Scientist: The target is a PemK family protein from Halobacteria, with this sequence: MSFPEHGDLIHVDFTPSNDSEPGEFEDPHPAVVVQYTKSDDRAVVVAPVSSRDKQSRSREVRLPGTVDGLDSDSVAILNLITTVSFEGRVRPKGDDSGSWRLGKVPPRKMEEIQEKLELLFRI

The starting minibinder is: QLSPLEIAALLIRVYRRQKEQGEVSRAIRQSARYAERDLRENPDATPEQRELGREARRELRRQ

Here is the predicted structure of the unmutated complex.
Amino acid sequence: MSFPEHGDLIHVDFTPSNDSEPGEFEDPHPAVVVQYTKSDDRAVVVAPVSSRDKQSRSREVRLPGTVDGLDSDSVAILNLITTVSFEGRVRPKGDDSGSWRLGKVPPRKMEEIQEKLELLFRI
Amino acid sequence: QLSPLEIAALLIRVYRRQKEQGEVSRAIRQSARYAERDLRENPDATPEQRELGREARRELRRQ
């Protein structure tokens, strides 16, 4: 059975389940899988990916638009790291035959992500 | 690569930062609930990590 792996780029619905809150993502977005949880083997920890202009730079890692699954140059937004349920939030992209696995983040970029997450952890 | 316990501790720090700023998103609150359980229940957690989990559990119960 297929499940997200570390470094996968996956398609995630961040919409609140019962109340829309301004400032959160309103549409599904790509997200980078950064780790699993121990308390729930059906949940993953992800960093959202966005192509929006001008984000906070100290907590972001740039992903070039050539990464499989991205349409344009984007950033992984590490200060928005969150835990999502696979069945609850991970969705196929596009029509009924689409895939929830969009691509894979290059190892060098995953190293950058880990380095910045470690700074967040140790500060 | 950060371990699940290190990620759990990180998620608690993100939660606390949002609380200090006066607004905690639902996503971060939910992530902190997963994280505090990881810290309390994982036999590999250090005493410091386990204490952090207990503190976070109390903080989350006040919400």

Colleague: Every structure and outcome here is a computed view of the interface, not a lab measurement.

Scientist: The first round pairs Q1M with D38V. The binder's Gln1 touches target His6 and Gln114, while its Asp38 hydrogen-bonds to target Lys38 and Ser39. Is the pair tolerated without loss of affinity?

Colleague: No, predicted affinity drops, so the starting design remains the baseline. The variant has no reliable placement on the target, and this round cannot separate the two substitutions.

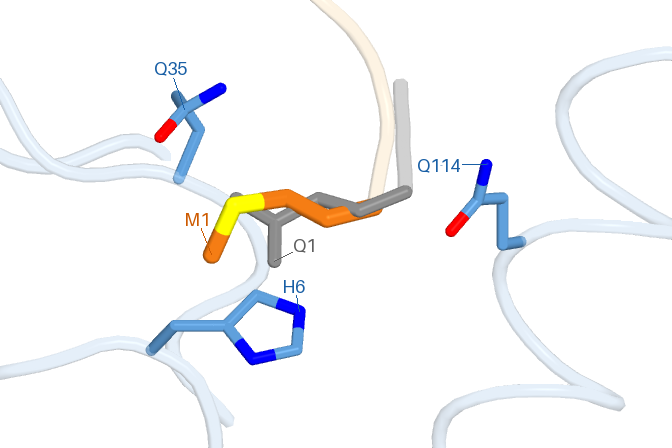
Q1M near target His6, Gln35 and Gln114, with the old side chain gray, the new one orange and target residues blue. Throughout, dashed lines are the polar contacts of just the one model drawn; some don't hold up in repeat predictions, and the text doesn't count them.

Scientist: Could you tell me whether D38L alone, replacing that same aspartate in binder helix 2, tends to improve or spoil binding?

Colleague: It tends to spoil predicted binding, and again no pose is trustworthy. Leucine is similar in size, but its side chain cannot accept hydrogen bonds from the target's Lys38–Ser39 loop, which probably explains the loss.

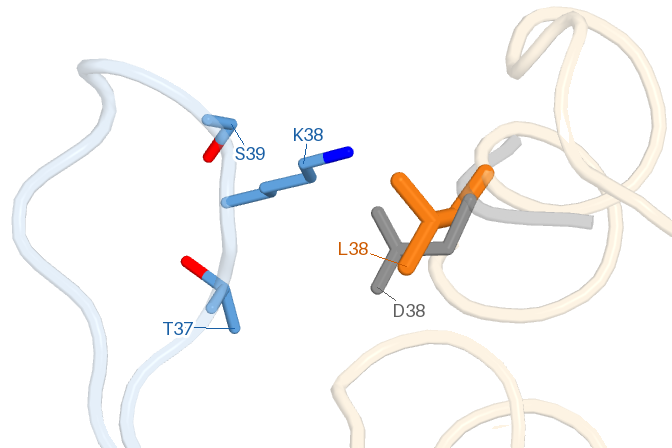
D38L beside target Thr37, Lys38 and Ser39.

Scientist: Ser31, also in binder helix 2, hydrogen-bonds to target Thr82 and the Thr83 backbone. Would S31Y make a stronger or weaker candidate?

Colleague: Much weaker, by the prediction, so serine stays. No convincing complex forms. I suspect the helix lies too close to those threonines to fit an aromatic ring.

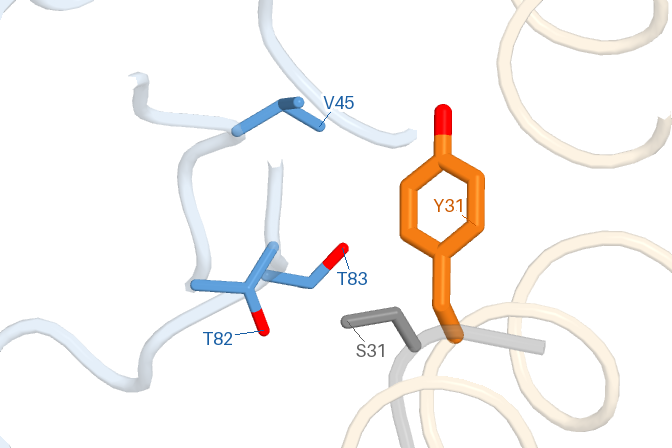
S31Y laid onto the earlier design's pose, with target Val45, Thr82 and Thr83.

Scientist: Arg26 in binder helix 2 hydrogen-bonds to target Asn18. Any binding benefit from R26E?

Colleague: Yes, a predicted benefit, and R26E joins the baseline. Glutamate settles against target Pro16, Ser17 and Glu21, hydrogen-bonds to Ser17 and forms a salt bridge with Arg89. The binder's Arg29 also pairs with target Glu21. A few contacts elsewhere disappear, but a negatively charged hydrogen-bond acceptor seems to suit this site better than arginine.

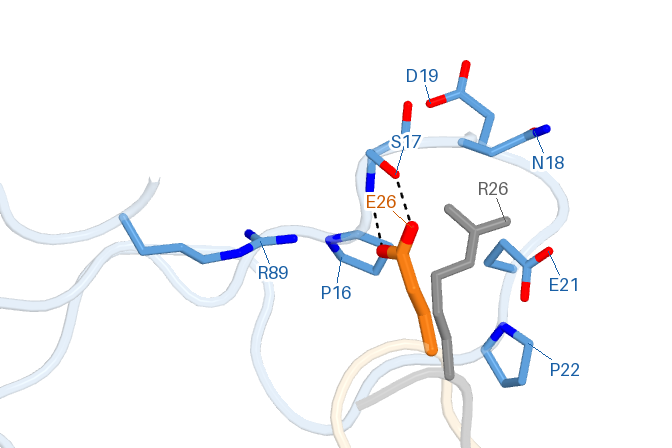
R26E among target Pro16, Ser17, Asn18, Glu21 and Arg89.

Scientist: Ser25, in the loop before binder helix 2, only grazes target Pro22 and Glu24. Does S25T strengthen binding?

Colleague: No, modelled binding stays about the same, and the baseline keeps serine. Threonine rests on Pro22, while the binder's Leu2 and Leu10 lose touch with target Ile123. The extra methyl group apparently brings no net gain.

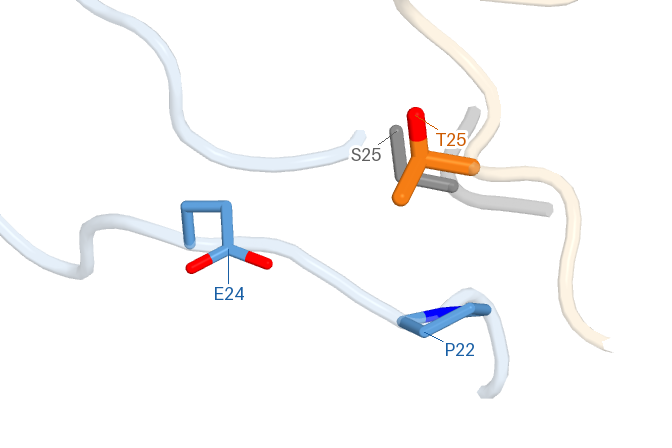
S25T next to target Pro22 and Glu24.

Scientist: Val14 in binder helix 1 lies against target Phe121. Is V14K tolerated without losing affinity?

Colleague: No, computed affinity falls, so valine stays. Lysine reaches both Phe121 and target Ile81, but it brings a charge to a hydrophobic patch. Partly stripping water from that charge may cost more than the added contact repays.

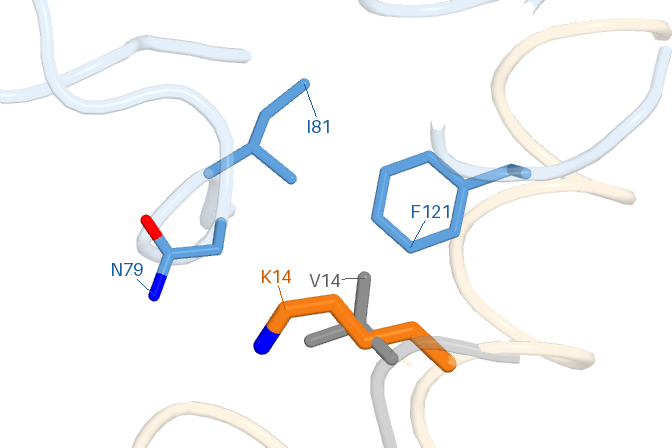
V14K with target Asn79, Ile81 and Phe121.

Scientist: Back at binder Ser31, with its hydrogen bonds to target Thr82 and Thr83, does S31G tend to improve or spoil binding?

Colleague: It tends to improve predicted binding, and S31G enters the baseline. Glycine hardly meets either threonine, but binder Leu11 now reaches target Thr82, and binder Ile28 reaches target Leu80. Removing the side chain probably lets the helices settle closer, which also fits the tyrosine result.

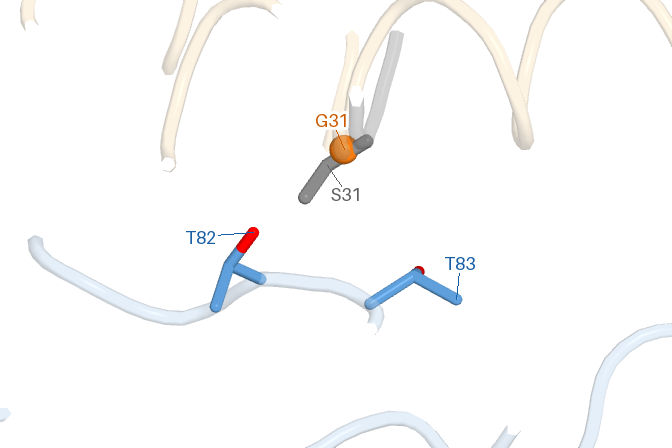
S31G opposite target Thr82 and Thr83.

Scientist: With Ile28 of binder helix 2 now on target Leu80, would I28N be a stronger or weaker candidate?

Colleague: Far weaker, the prediction suggests, so it is dropped. Asparagine hydrogen-bonds to target Thr82 and Thr83, but the binder shifts, and its Leu2 loses target Gln35 and Leu117. The amide may favor polar partners at the expense of the wider fit.

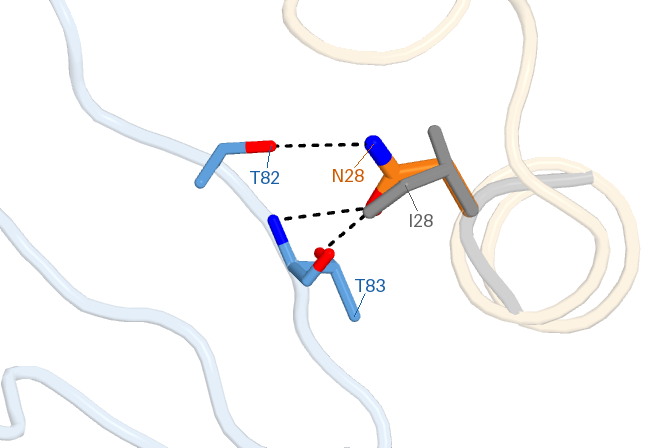
I28N with target Thr82 and Thr83, the old binder laid onto the variant's pose.

Scientist: Binder Asp38 still hydrogen-bonds to target Ser39 and the backbone of that loop. Any benefit from D38V by itself?

Colleague: None. It is a large predicted liability, leaving no dependable pose, and aspartate stays. Valine, like leucine, offers no side-chain acceptor, so the carboxylate's hydrogen bonds look like an anchor.

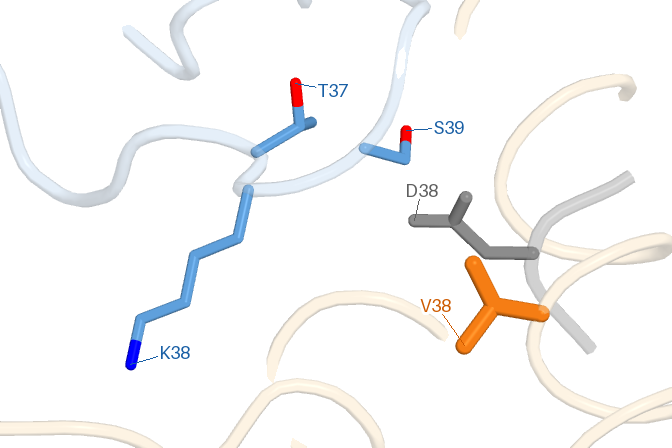
D38V beside target Thr37, Lys38 and Ser39.

Scientist: Leu10 in binder helix 1 contacts target Phe121, and Ala27 in helix 2 hydrogen-bonds through its backbone to target Thr82. Do L10I and A27L together strengthen binding?

Colleague: Yes, predicted binding strengthens greatly, and both join the baseline. Ile10 touches target Leu117, Phe121 and Ile123. Leu27 keeps the backbone bond and nestles against target Phe14 and Thr82, and the backbone of binder Gly31 now bonds to Thr82 too. Fuller hydrophobic packing is the likely reason, though neither substitution can be credited alone.

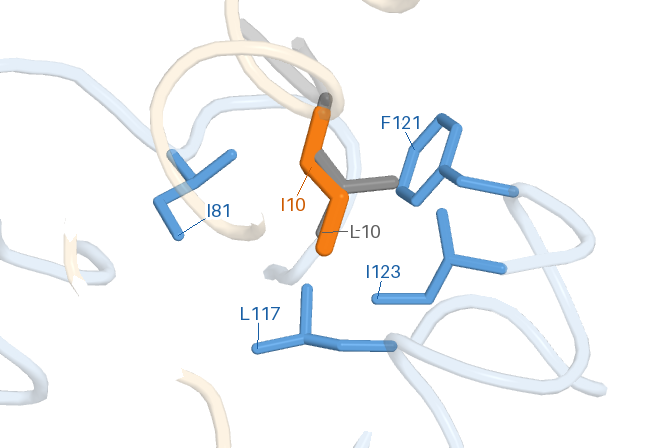
L10I among target Ile81, Leu117, Phe121 and Ile123.

Scientist: Leu2, in the binder's opening loop, sits against target Gln114, Leu117, Glu118 and Ile123, with backbone hydrogen bonds to Gln35 and Gln114. Is L2D tolerated?

Colleague: No, expected affinity falls sharply, and leucine stays. The variant cannot be placed with confidence. Aspartate would put a negative charge beside hydrophobic residues and the similarly charged Glu118, plausibly a double penalty.

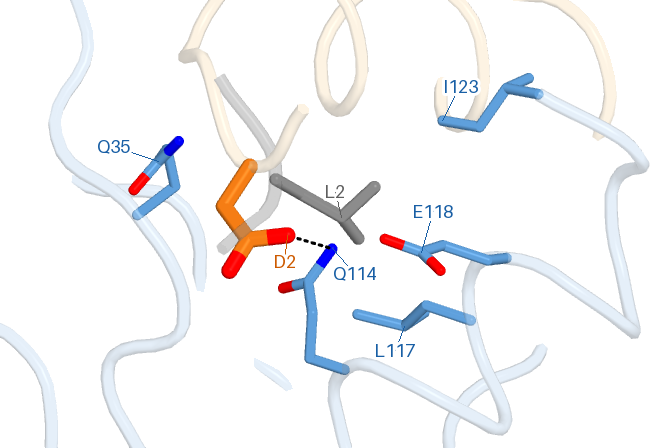
L2D with target Gln35, Gln114, Leu117, Glu118 and Ile123.

Scientist: Tyr34 in binder helix 2 lies across target Asp40, Ala43 and Thr83. Could you say whether Y34F improves or spoils binding?

Colleague: It seems to do neither in the prediction, so the baseline is unchanged. Phenylalanine covers the same residues, suggesting that the ring does the packing and the hydroxyl is dispensable.

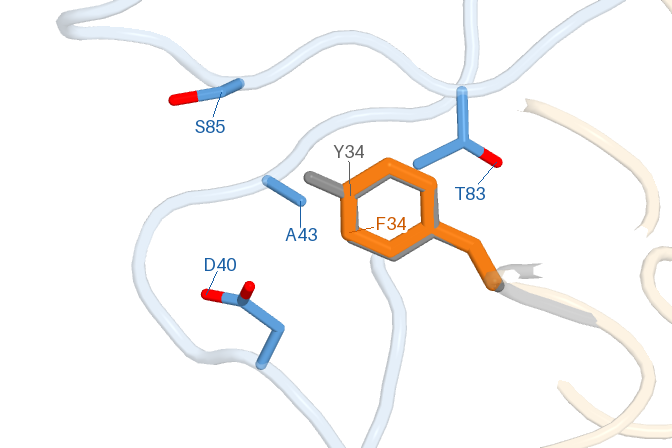
Y34F near target Asp40, Ala43, Thr83 and Ser85.

Scientist: Glu6 in binder helix 1 leans on target Ile123. Would E6Q be a stronger or weaker candidate?

Colleague: Neither; it is modelled as about equivalent, and glutamate stays. The similarly shaped glutamine keeps the Ile123 contact, so charge probably matters little here.

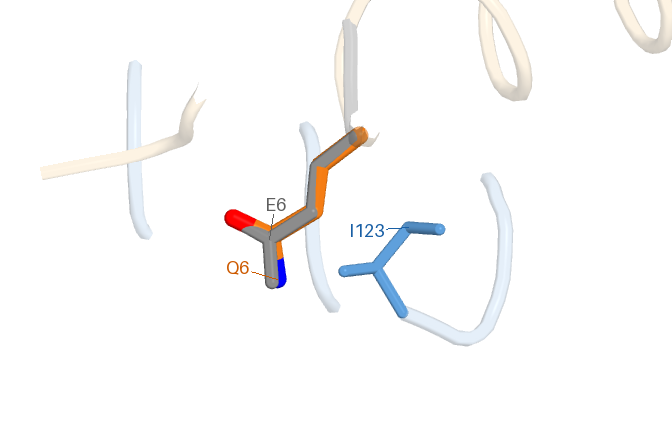
E6Q beside target Ile123.

Scientist: Arg17 in binder helix 1 hydrogen-bonds to the target's Leu120 backbone and touches Phe121, while binder Ile28 rests on target Leu80. Any benefit from R17L with I28Q?

Colleague: None. The pair is a severe predicted liability and is set aside. Leu17 only brushes target Arg59, and Gln28 scarcely reaches target Asn79, Leu80 and Thr82. Losing either the hydrogen bond or the hydrophobic packing could be responsible, as could both.

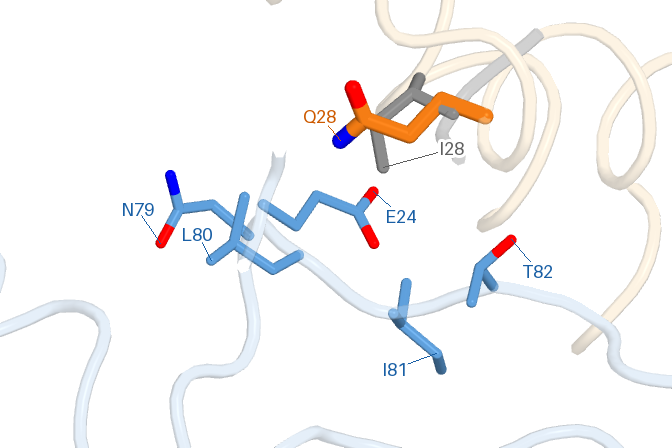
I28Q near target Glu24, Asn79, Leu80, Ile81 and Thr82.

Scientist: Arg13 in binder helix 1 lies on target Phe121 and hydrogen-bonds to the backbone of Phe121 and Arg122. Does R13Y strengthen binding?

Colleague: No, computed binding weakens, so arginine stays. Tyrosine still touches Phe121 but makes neither hydrogen bond. Arginine probably fits because its long stem can pack while its tip donates to backbone carbonyls.

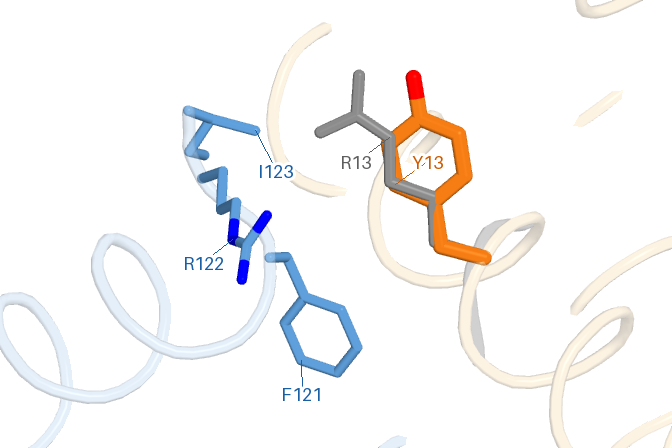
R13Y with target Phe121, Arg122 and Ile123.

Scientist: Binder Arg17 meets target Leu120 and Phe121, and binder Tyr34 covers target Asp40, Ala43 and Thr83. Are R17M and Y34R together tolerated without loss of affinity?

Colleague: No, predicted affinity drops steeply. Met17 keeps Phe121 but lacks the bond to Leu120. Arg34 forms a salt bridge with Asp40 and keeps Thr83, but loses Ala43. The new charge pair apparently cannot offset the losses, although each substitution's share is unknown.

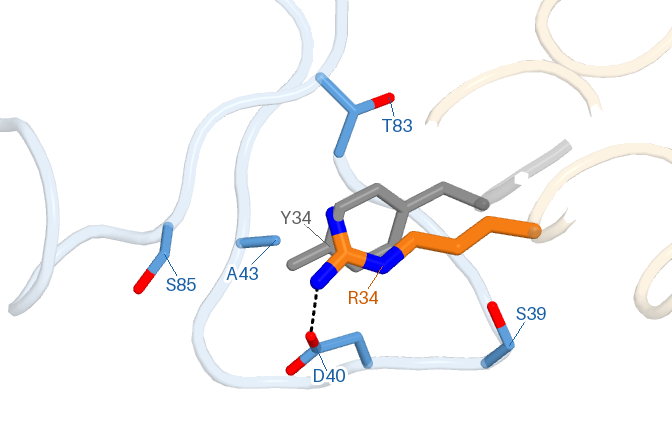
Y34R near target Ser39, Asp40, Ala43, Thr83 and Ser85.

Scientist: Which design comes out best overall?

Colleague: The one carrying L10I, R26E, A27L and S31G, which is predicted to bind far better than the start and has a confidently modelled interface: QLSPLEIAAILIRVYRRQKEQGEVSELIRQGARYAERDLRENPDATPEQRELGREARRELRRQ

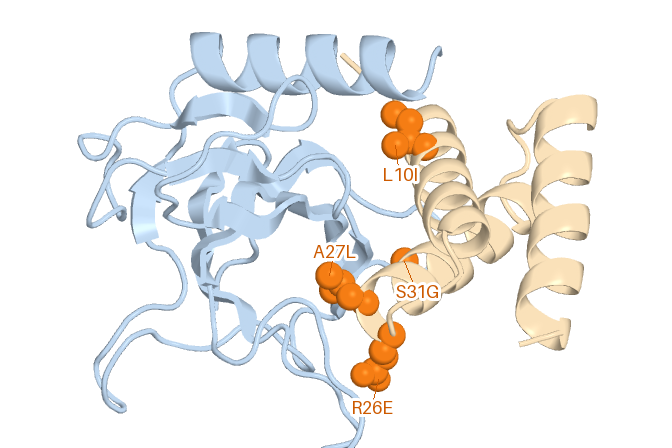
The whole final complex, with the target pale blue, the binder pale orange and side chains that differ from the start as orange spheres.

Scientist: What does this target want from a binder?

Colleague: The predictions favor hydrophobic side chains at binder positions 2, 10 and 14, against the target's Leu117, Phe121 and Ile123 patch. They also favor binder Leu27, tested only alongside Ile10, on target Phe14, and binder Ile28 on target Leu80. Position 31 does best with glycine, and either tyrosine or phenylalanine serves at 34.

Around that packing, they favor binder Glu26 and Asp38 as hydrogen-bond acceptors at target Ser17 and Ser39, and binder Arg13 as a donor to the target's C-terminal backbone. Binder Arg17 probably does similar work, though it is never changed alone. They disfavor charge at 2 or 14, bulk at 31, a polar amide at 28 and a hydrophobic replacement at 38.